# Side-chain substitutions in an antibody Fv modelled against a UPF0033 domain protein

Target, a UPF0033 domain-containing protein from a Candidatus Lokiarchaeota archaeon: MRLEEMNEIPNYVDLTCTNLMLKLKINLKKLGEGKVLEFYSNREQFDNIKKPFSKNGYQIEANQVDDNKYHIRIGKK

Starting Fv, heavy and light variable domains: VH: EVQLVESGGGLVQPGGSLRLSCAASGFTIYRSDMHWVRQAPGKGLEWVARIIPNLGVTRYADSVKGRFTISADTSKNTAYLQMNSLRAEDTAVYYCSRIGLSFPPGSYVWGQGTLVTVSS VL: DIQMTQSPSSLSASVGDRVTITCRASQDDSGYVAWYQQKPGKAPKLLIYSDDNLQSGVPSRFSGSRSGTDFTLTISSLQPEDFATYYCQQTLKVPWTFGQGTKVEIK

In silico complex, binder last:
């Protein structure tokens, strides 16, 4: 079992769209090559971030884990 | 490298039981979204069940609810599918899969499958 | 649940042809679509993930695209090794749903 797979995934479901976008821009700027930013979001948040980050050289994946709760993974292409 | 290996398939009579295993290597299943998908001979792909071990989340296809139980043993890095009250229509190759975002990209993983034949 | 309607169910094409396979999701909230190639007796092989991302090791003649609820797999120049059955899959929500498959035969 890898240690990085034991870390808690932050839950951003309650963040505003503006605060989420700011947090993602800051954290993705720090993200090393080959690394992944993971968090939980709601559907509206996912829909709002998919297109802008995909167009800016990021790969975004999502899967639903609970009602209105999605596991989001973002990395550099 | 990331790998999934299924085992436990075989010939069983209707009403019987069988437990499939999916041993994972190269990643831990604790935070993974683990799935079983089956394919009847000459037919398409049918999703069966999912488990996300760290969240305690399970879901089942309607066709198997009440008969199949998906579980995980994170200490053995292995997922299981307990199949009870088996029927002829459960005859299929059963694949274990981890599908979703991983980096490097393309870490969607399928095992090679294990055949379950339900026949009298 | 999201139904994936795949077409055509089969096609015949010559080496070098451009081949297009489509899937339509029953709802606009299907999320991402994956495309698989499957040859007899083998596990499905991932070609495209997240609508349009090419899996590592897959030839660049394969591409994916989406327009609303319509998803497309394209083989720009069909090769002899490309005869197989192709499936689409929605991957966002469970139950995962697959298209019915498209058998591609070399003419």
């Amino acid at each position: 079992m890898r240690l990085e797979e034991m870390n808690e995934i932050p839950n951003y479901v309650d963040l505003t769209c503006t605060n989420l976008m700011l947090k993602l821009k800051i954290n993705l700027k720090k993200l090393g090559e080959g690394k992944v930013l993971e968090f939980y979001s709601n559907r509206e948040q996912f829909d709002n971030i998919k297109k802008p980050f995909s167009k800016n050289g990021y790969q975004i994946e999502a899967n639903q884990v609970d009602d209105n709760k999605y596991h989001i993974r973002i990395g550099k292409k | 490298e990331v790998q999934l290996v299924e085992s436990g398939g075989g010939l069983v009579q209707p009403g019987g039981s069988l437990r499939l295993s999916c041993a994972a290597s190269g990643f831990t299943i604790y935070r993974s979204d683990m799935h079983w998908v089956r394919q009847a001979p000459g037919k398409g792909l049918e999703w069966v069940a999912r488990i996300i071990p760290n969240l305690g989340v399970t879901r089942y296809a309607d066709s198997v609810k009440g008969r199949f139980t998906i579980s995980a043993d994170t200490s053995k890095n292995t997922a299981y599918l307990q199949m009870n009250s088996l029927r002829a229509e459960d005859t299929a190759v059963y694949y274990c899969s981890r599908i979703g975002l991983s980096f490097p990209p393309g870490s969607y993983v399928w095992g090679q499958g294990t055949l379950v034949t339900v026949s009298s | 649940d999201i139904q994936m309607t795949q077409s055509p169910s089969s096609l015949s094409a010559s080496v070098g042809d451009r081949v297009t396979i489509t899937c339509r999701a029953s709802q606009d909230d299907s999320g991402y679509v994956a495309w698989y190639q499957q040859k007899p007796g083998k596990a499905p092989k991932l070609l495209i993930y997240s609508d349009d991302n090419l899996q590592s090791g897959v030839p660049s003649r394969f591409s994916g695209s989406r327009s609303g609820t319509d998803f497309t797999l394209t083989i720009s120049s069909l090769q002899p090794e490309d005869f197989a059955t192709y499936y689409c899959q929605q991957t966002l929500k469970v139950p995962w749903t697959f298209g019915q498959g498209t058998k591609v035969e070399i003419k």

The site covered target strands bearing Q59, E61, Q64 and V65, a helix bearing F46 and K50, and the N-terminal segment around E5. All structures and effects of sequence changes were computed, not measured. Numbering runs sequentially along each chain, and binder residues are marked heavy or light. Each design was compared with the baseline, the best sequence up to that point.

## Contacts along the target's strands

Design 1 combined light Y49->I and light S50->T and was predicted to bind far more loosely. Light Y49 had lain against target Q59 and hydrogen-bonded to it, while light S50 had bonded to target E61. Isoleucine lacks a hydroxyl and threonine adds a branch, but the variant could not be placed reliably, and the pair did not reveal which mattered.

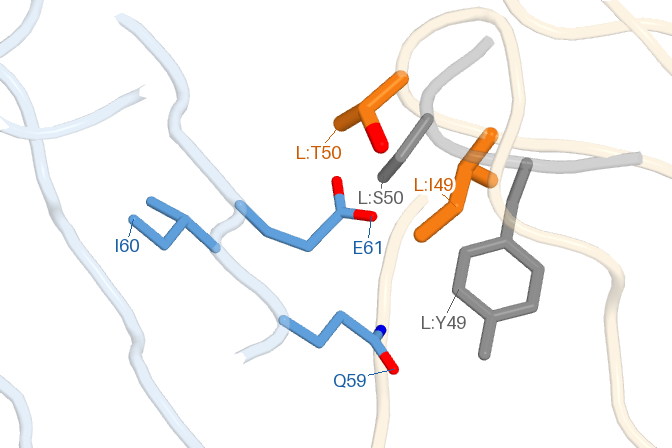
Light Y49->I and S50->T are overlaid on the baseline pose near target Q59, I60 and E61, with old side chains gray, new ones orange and target residues blue. Throughout, dashed lines are the polar contacts of just the one model drawn; the text counts only contacts that most of the models share.

With heavy L55->F, design 2 was expected to bind much less strongly. The CDR-H2 leucine had rested against target V65. No dependable pose emerged for phenylalanine, whose rigid ring may have been too large for this contact.

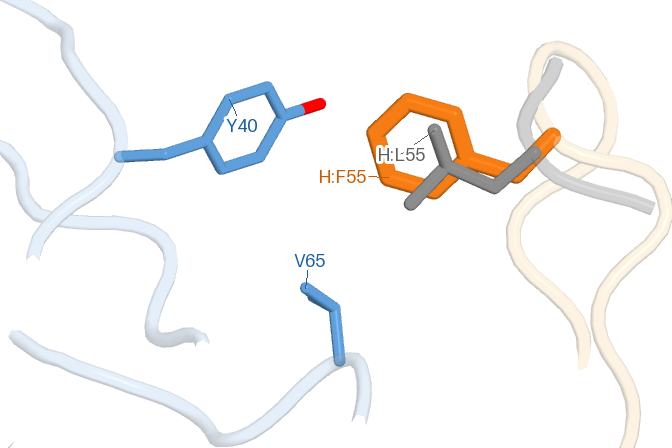
Heavy L55->F is overlaid on the baseline pose beside target Y40 and V65.

Design 3, carrying heavy Y30->F and light Y49->W, left the baseline the better predicted binder by far. Heavy Y30 had only grazed target M1 and E5, whereas light Y49 had supplied a hydrogen bond to target Q59. Both substitutions removed a hydroxyl, but the pose was uncertain and their effects were inseparable.

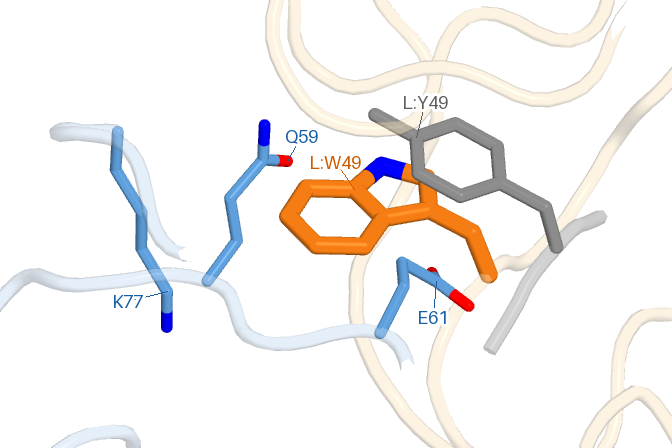
Light Y49->W is shown with target Q59, E61 and K77.

As a result of heavy G100->I in design 4, predicted affinity decreased sharply. This CDR-H3 glycine had made only slight contact with target R73. The variant's placement was unresolved; a branched side chain may have crowded the interface or restricted the loop's backbone.

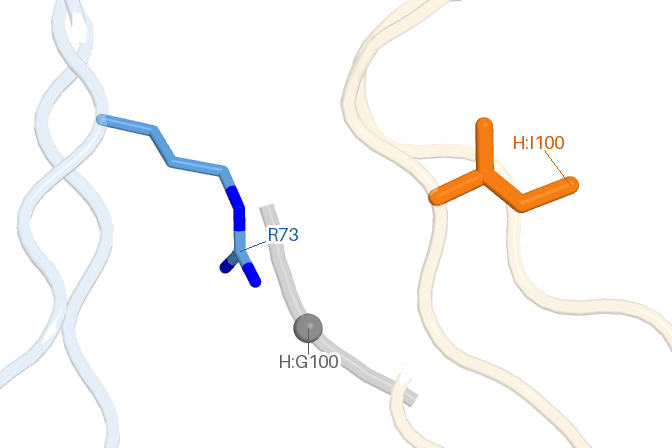
Heavy G100->I is overlaid on the baseline pose near target R73.

Design 5, with heavy Y30->G and heavy L55->R, looked like a major downgrade in the model. It removed the ring near target M1 and E5 and replaced the nonpolar partner of target V65 with a long, charged side chain. No reliable pose resulted, and neither substitution could be blamed alone.

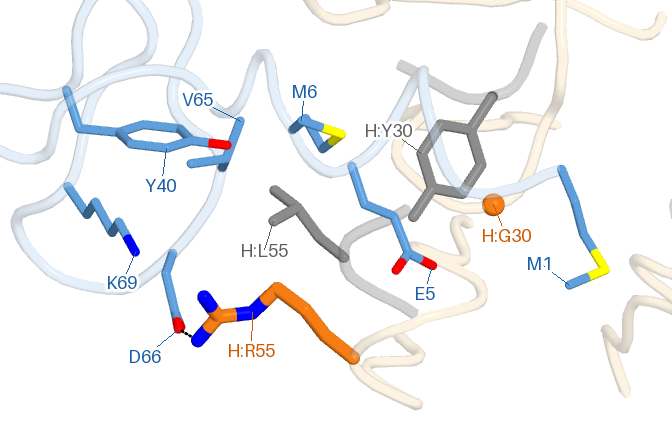
Heavy Y30->G and L55->R are shown with target M1, E5, M6, Y40, V65, D66 and K69.

When the binder carried heavy Y30->V and light L92->K, in design 6, its computed affinity fell steeply. Light L92 had nestled among target F46, A62 and Y70 and shared a backbone hydrogen bond with target Q64. Lysine plausibly suited that hydrophobic patch poorly, although the pose was uncertain and the heavy Y30 substitution may have contributed.

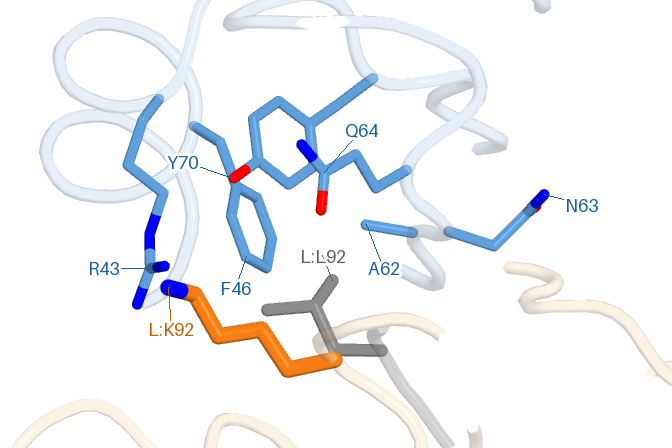
Light L92->K is overlaid on the baseline pose among target R43, F46, A62, N63, Q64 and Y70.

Design 7 carried light S50->T alone and was predicted to bind more loosely. The hydrogen bond to target E61 gave way to contact with target K50, including a backbone bond. Light Y32 gained a bond to target D47 but left I60, and heavy R31 lost contact with target E5. The added methyl group apparently disturbed the fit. Because design 1 had fared worse still, light Y49->I probably added to that earlier loss.

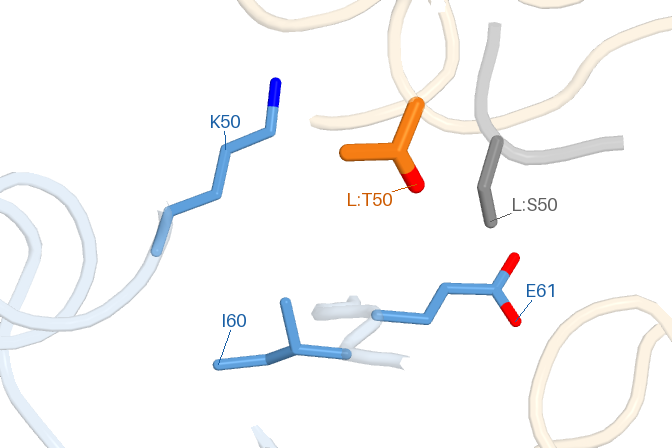
Light S50->T is shown with target K50, I60 and E61.

## Heavy-chain arginines

With heavy R50->I, design 8 was expected to bind far less strongly. The arginine had hydrogen-bonded to the backbone of target Q64. Isoleucine has neither the reach nor a side-chain donor for that bond, and the model could not settle on a pose.

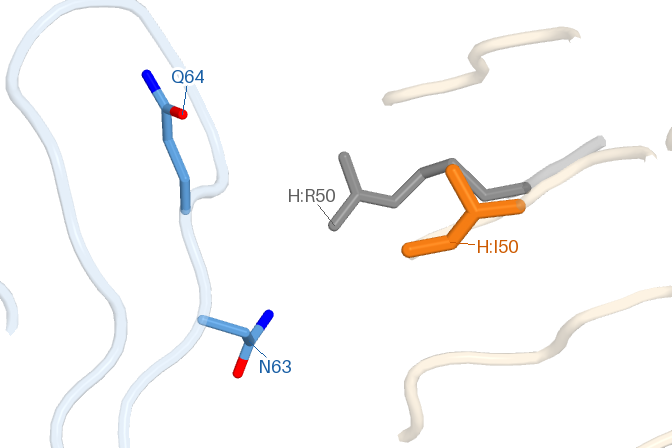
Heavy R50->I is overlaid on the baseline pose near target N63 and Q64.

Heavy R31->A, in design 9, left the baseline far ahead as a predicted binder. The arginine had bonded to the backbone of target E4, E5 and N7, lain against E5 and I9, and formed a salt bridge with E38. The variant's pose was unreliable, consistent with alanine having removed an anchor for the target's N-terminal segment.

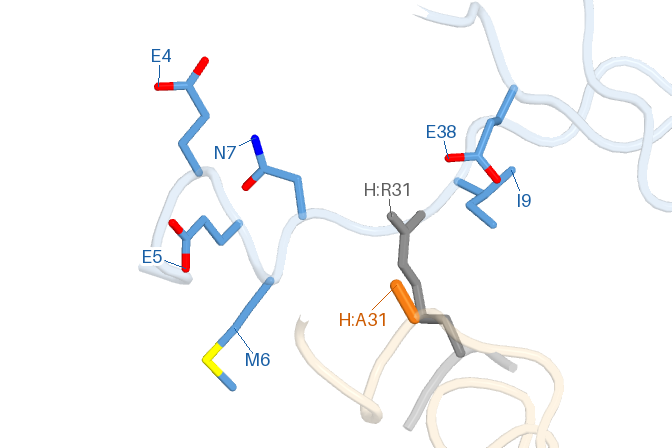
Heavy R31->A is shown with target E4, E5, M6, N7, I9 and E38.

Following heavy R50->L in design 10, computed affinity decreased greatly. Leucine, like isoleucine, could not replace the bond to the target Q64 backbone, and again no trustworthy pose was obtained. Moving the side chain's branch point evidently did not help.

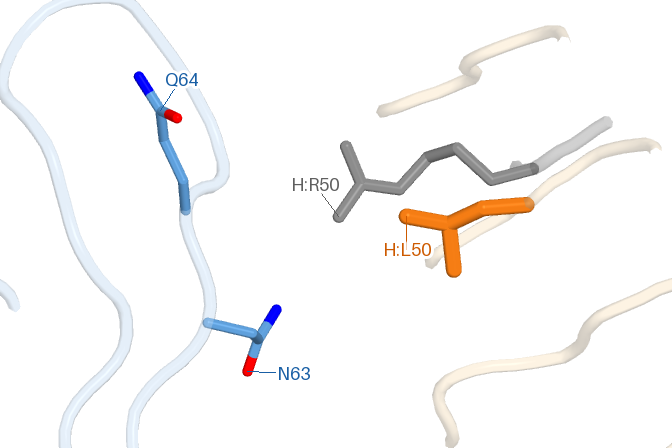
Heavy R50->L is overlaid on the baseline pose near target N63 and Q64.

## The CDR-L1 face and the central strands

Design 11, with light Y32->F, looked like an upgrade in the model. The ring kept its contacts with target F46, K50, I60 and E61 and added A62. The tyrosine hydroxyl had made no hydrogen bond to the target, so removing it probably allowed a closer fit against this partly nonpolar surface. Light S30 and G31 gained backbone bonds to target K50, and heavy L55 reached target Y40. This design became the baseline.

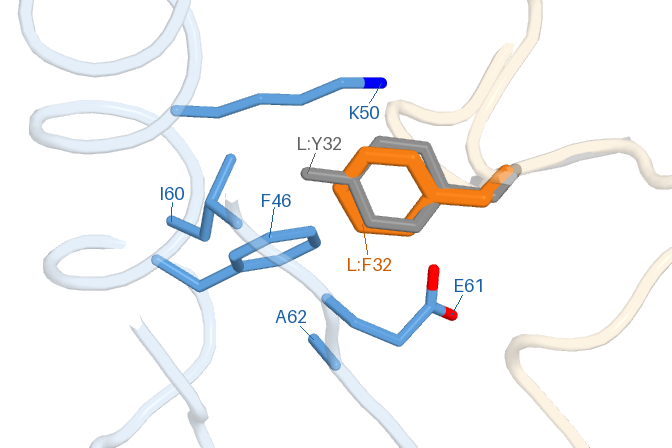
Light Y32->F is shown with target F46, K50, I60, E61 and A62.

When the binder carried heavy L101->F, in design 12, its predicted affinity fell sharply. The leucine had only brushed target V36, E38, H71 and R73. Phenylalanine lay against target Q59, E61, R73 and I74 and made a backbone bond to E61, but the pose shifted. Heavy I52, I99 and F103 lost contact with target V65, N63 and K76, respectively, suggesting that local gains came at the expense of the wider fit.

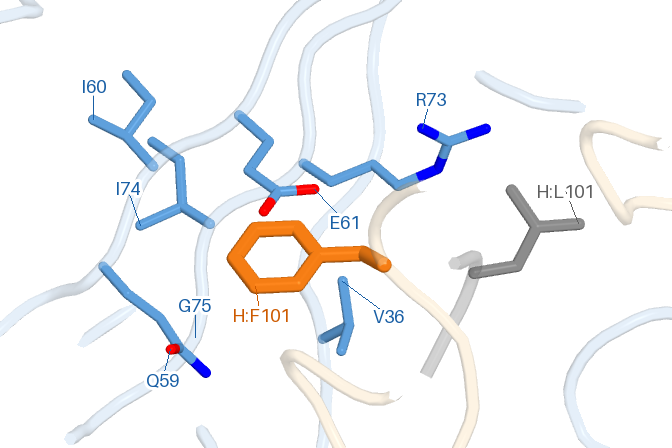
Heavy L101->F is shown with target V36, Q59, I60, E61, R73, I74 and G75.

Design 13, bearing heavy R50->F, was predicted to bind much more loosely. The ring offered no donor to the target Q64 backbone, and its placement remained uncertain. Aromatic and aliphatic replacements had thus fared alike, implying a need for arginine's polar tip.

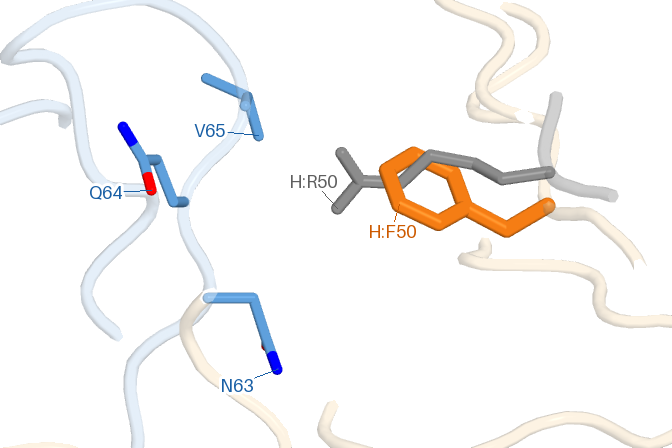
Heavy R50->F is overlaid on the baseline pose near target N63, Q64 and V65.

With light S30->H, design 14 was expected to bind more strongly. The position kept its backbone bond to target K50 and added a hydrogen bond to target D47, while heavy F103 gained contact with target V36. Histidine's longer polar side chain probably reached an acid that serine could not. The substitution joined light Y32->F in the baseline.

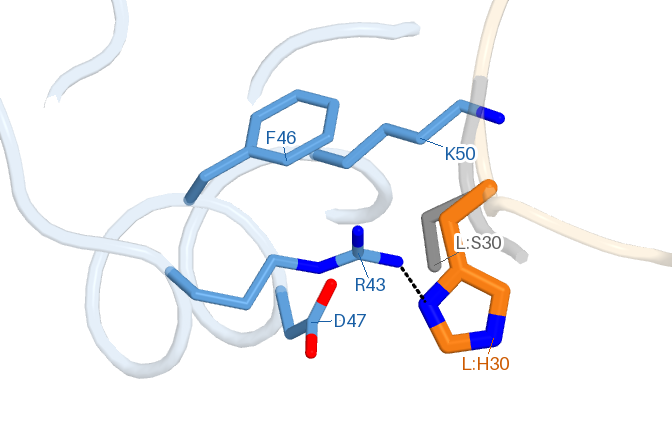
Light S30->H is shown with target R43, F46, D47 and K50.

Design 15, with heavy I99->K, roughly matched the baseline as a predicted binder. Isoleucine had simply rested against target N63; lysine hydrogen-bonded to it, contacted target R73 and formed a salt bridge with target E61. However, heavy Y108 lost its own bond to E61, and heavy R59 lost a salt bridge with target D66. Gains and losses apparently cancelled, and the baseline was retained.

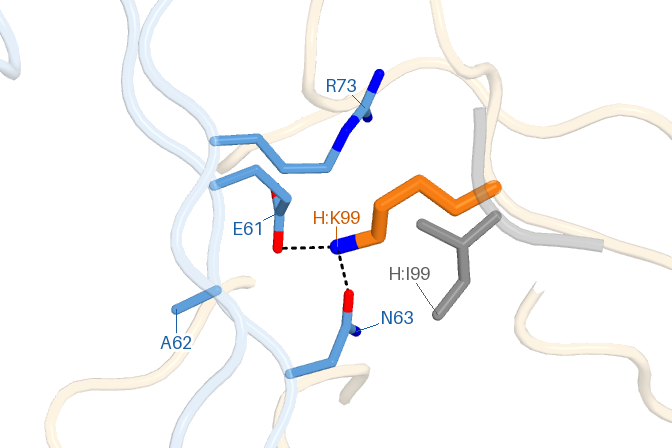
Heavy I99->K is shown with target E61, A62, N63 and R73.

## CDR-H1 and neighboring contacts

As a result of heavy D33->H and light G31->L in design 16, predicted affinity increased. The aspartate had scarcely reached target N63, whereas histidine lay against target N63 and H71 and hydrogen-bonded to H71. Light position 31 lost its backbone bond to target K50, which leucine only grazed. Heavy N54 also gained a bond to target Y40. The contacts made histidine the likelier contributor, but neither substitution was tested alone. Both were carried forward.

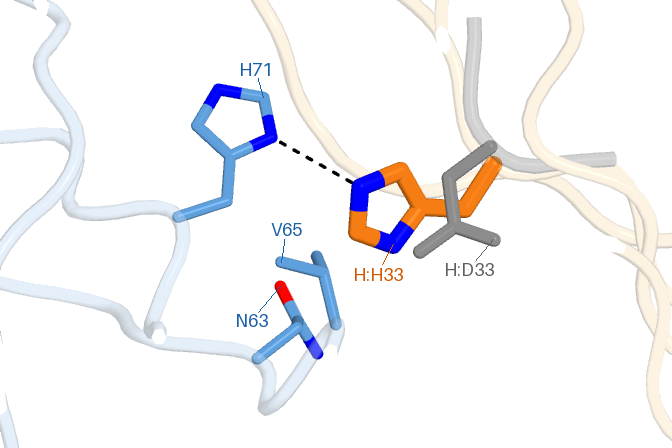
Heavy D33->H is shown with target N63, V65 and H71.

Design 17, with heavy L55->I, looked essentially unchanged in modelled binding. Isoleucine kept the contact with target V65 but lost that with Y40. Together with the earlier variants, this suggested that a medium-sized aliphatic side chain against V65 sufficed. The baseline kept leucine.

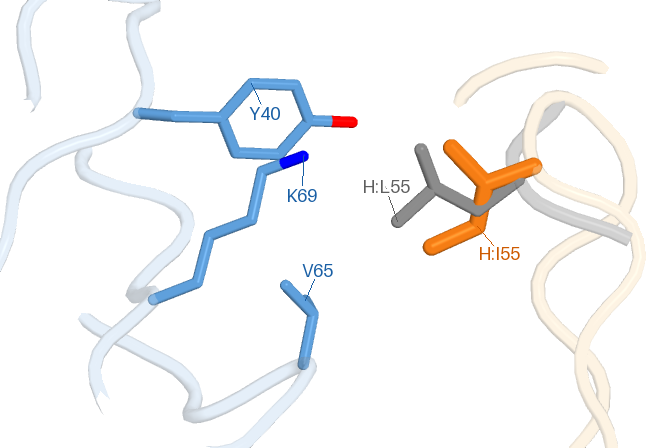
Heavy L55->I is shown with target Y40, V65 and K69.

When the binder carried heavy T28->D, in design 18, its computed affinity held about steady. Threonine had bonded to target E5 through both backbone and side chain, whereas aspartate only skimmed target N7. Heavy R31 also lost its contact with E5. The contacts did not explain why these losses cost so little, and the substitution was not retained.

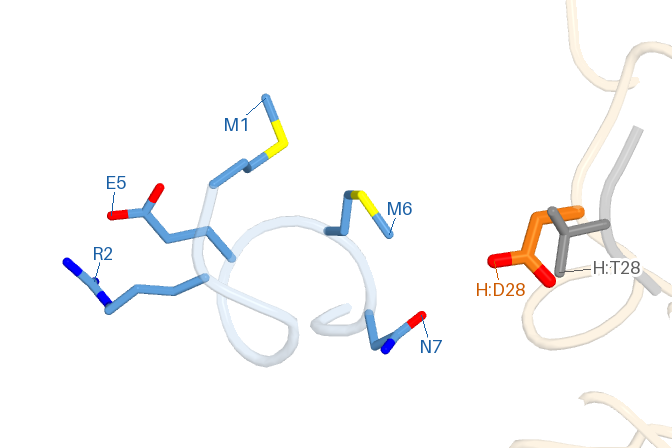
Heavy T28->D is shown with target M1, R2, E5, M6 and N7.

## The assembled interface

Design 16 was the best overall, combining heavy D33->H with light S30->H, G31->L and Y32->F. It was predicted to bind far better than the starting Fv, and its interface was modelled with confidence.

Final sequence: VH: EVQLVESGGGLVQPGGSLRLSCAASGFTIYRSHMHWVRQAPGKGLEWVARIIPNLGVTRYADSVKGRFTISADTSKNTAYLQMNSLRAEDTAVYYCSRIGLSFPPGSYVWGQGTLVTVSS VL: DIQMTQSPSSLSASVGDRVTITCRASQDDHLFVAWYQQKPGKAPKLLIYSDDNLQSGVPSRFSGSRSGTDFTLTISSLQPEDFATYYCQQTLKVPWTFGQGTKVEIK

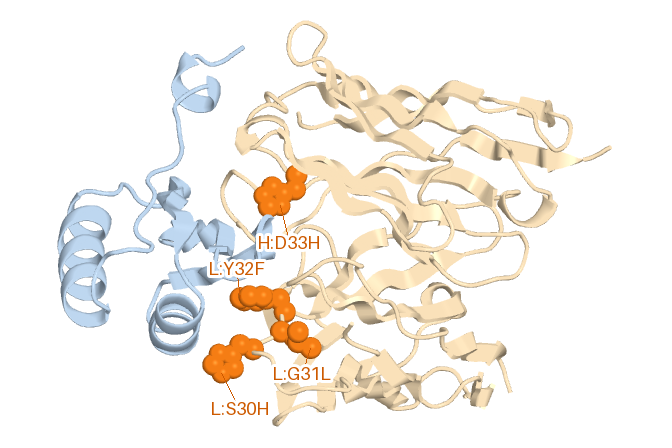
The final complex is shown with the target pale blue, the binder pale orange and side chains that differ from the start as orange spheres.

## Preferences of the target

The predictions favored long polar donors at heavy R31, for target E38 and the N-terminal backbone, and at heavy R50, for the target Q64 backbone. Around target F46 and A62, they favored phenylalanine at light 32, with leucine retained at light 92. Histidine suited light 30, facing target D47, and probably heavy 33, facing target H71. Target V65 accepted leucine or isoleucine at heavy 55, while target E61 preferred serine to threonine at light 50. Tyrosine at light 49 appeared worth keeping for target Q59, although it was never changed alone.

The predictions disfavored nonpolar replacements for either arginine and added bulk at heavy 55, 100 or 101. Every design altering heavy Y30 also fared poorly, though always alongside another substitution. New contacts, even a salt bridge, brought no predicted gain in heavy CDR-H3, where they came with losses elsewhere.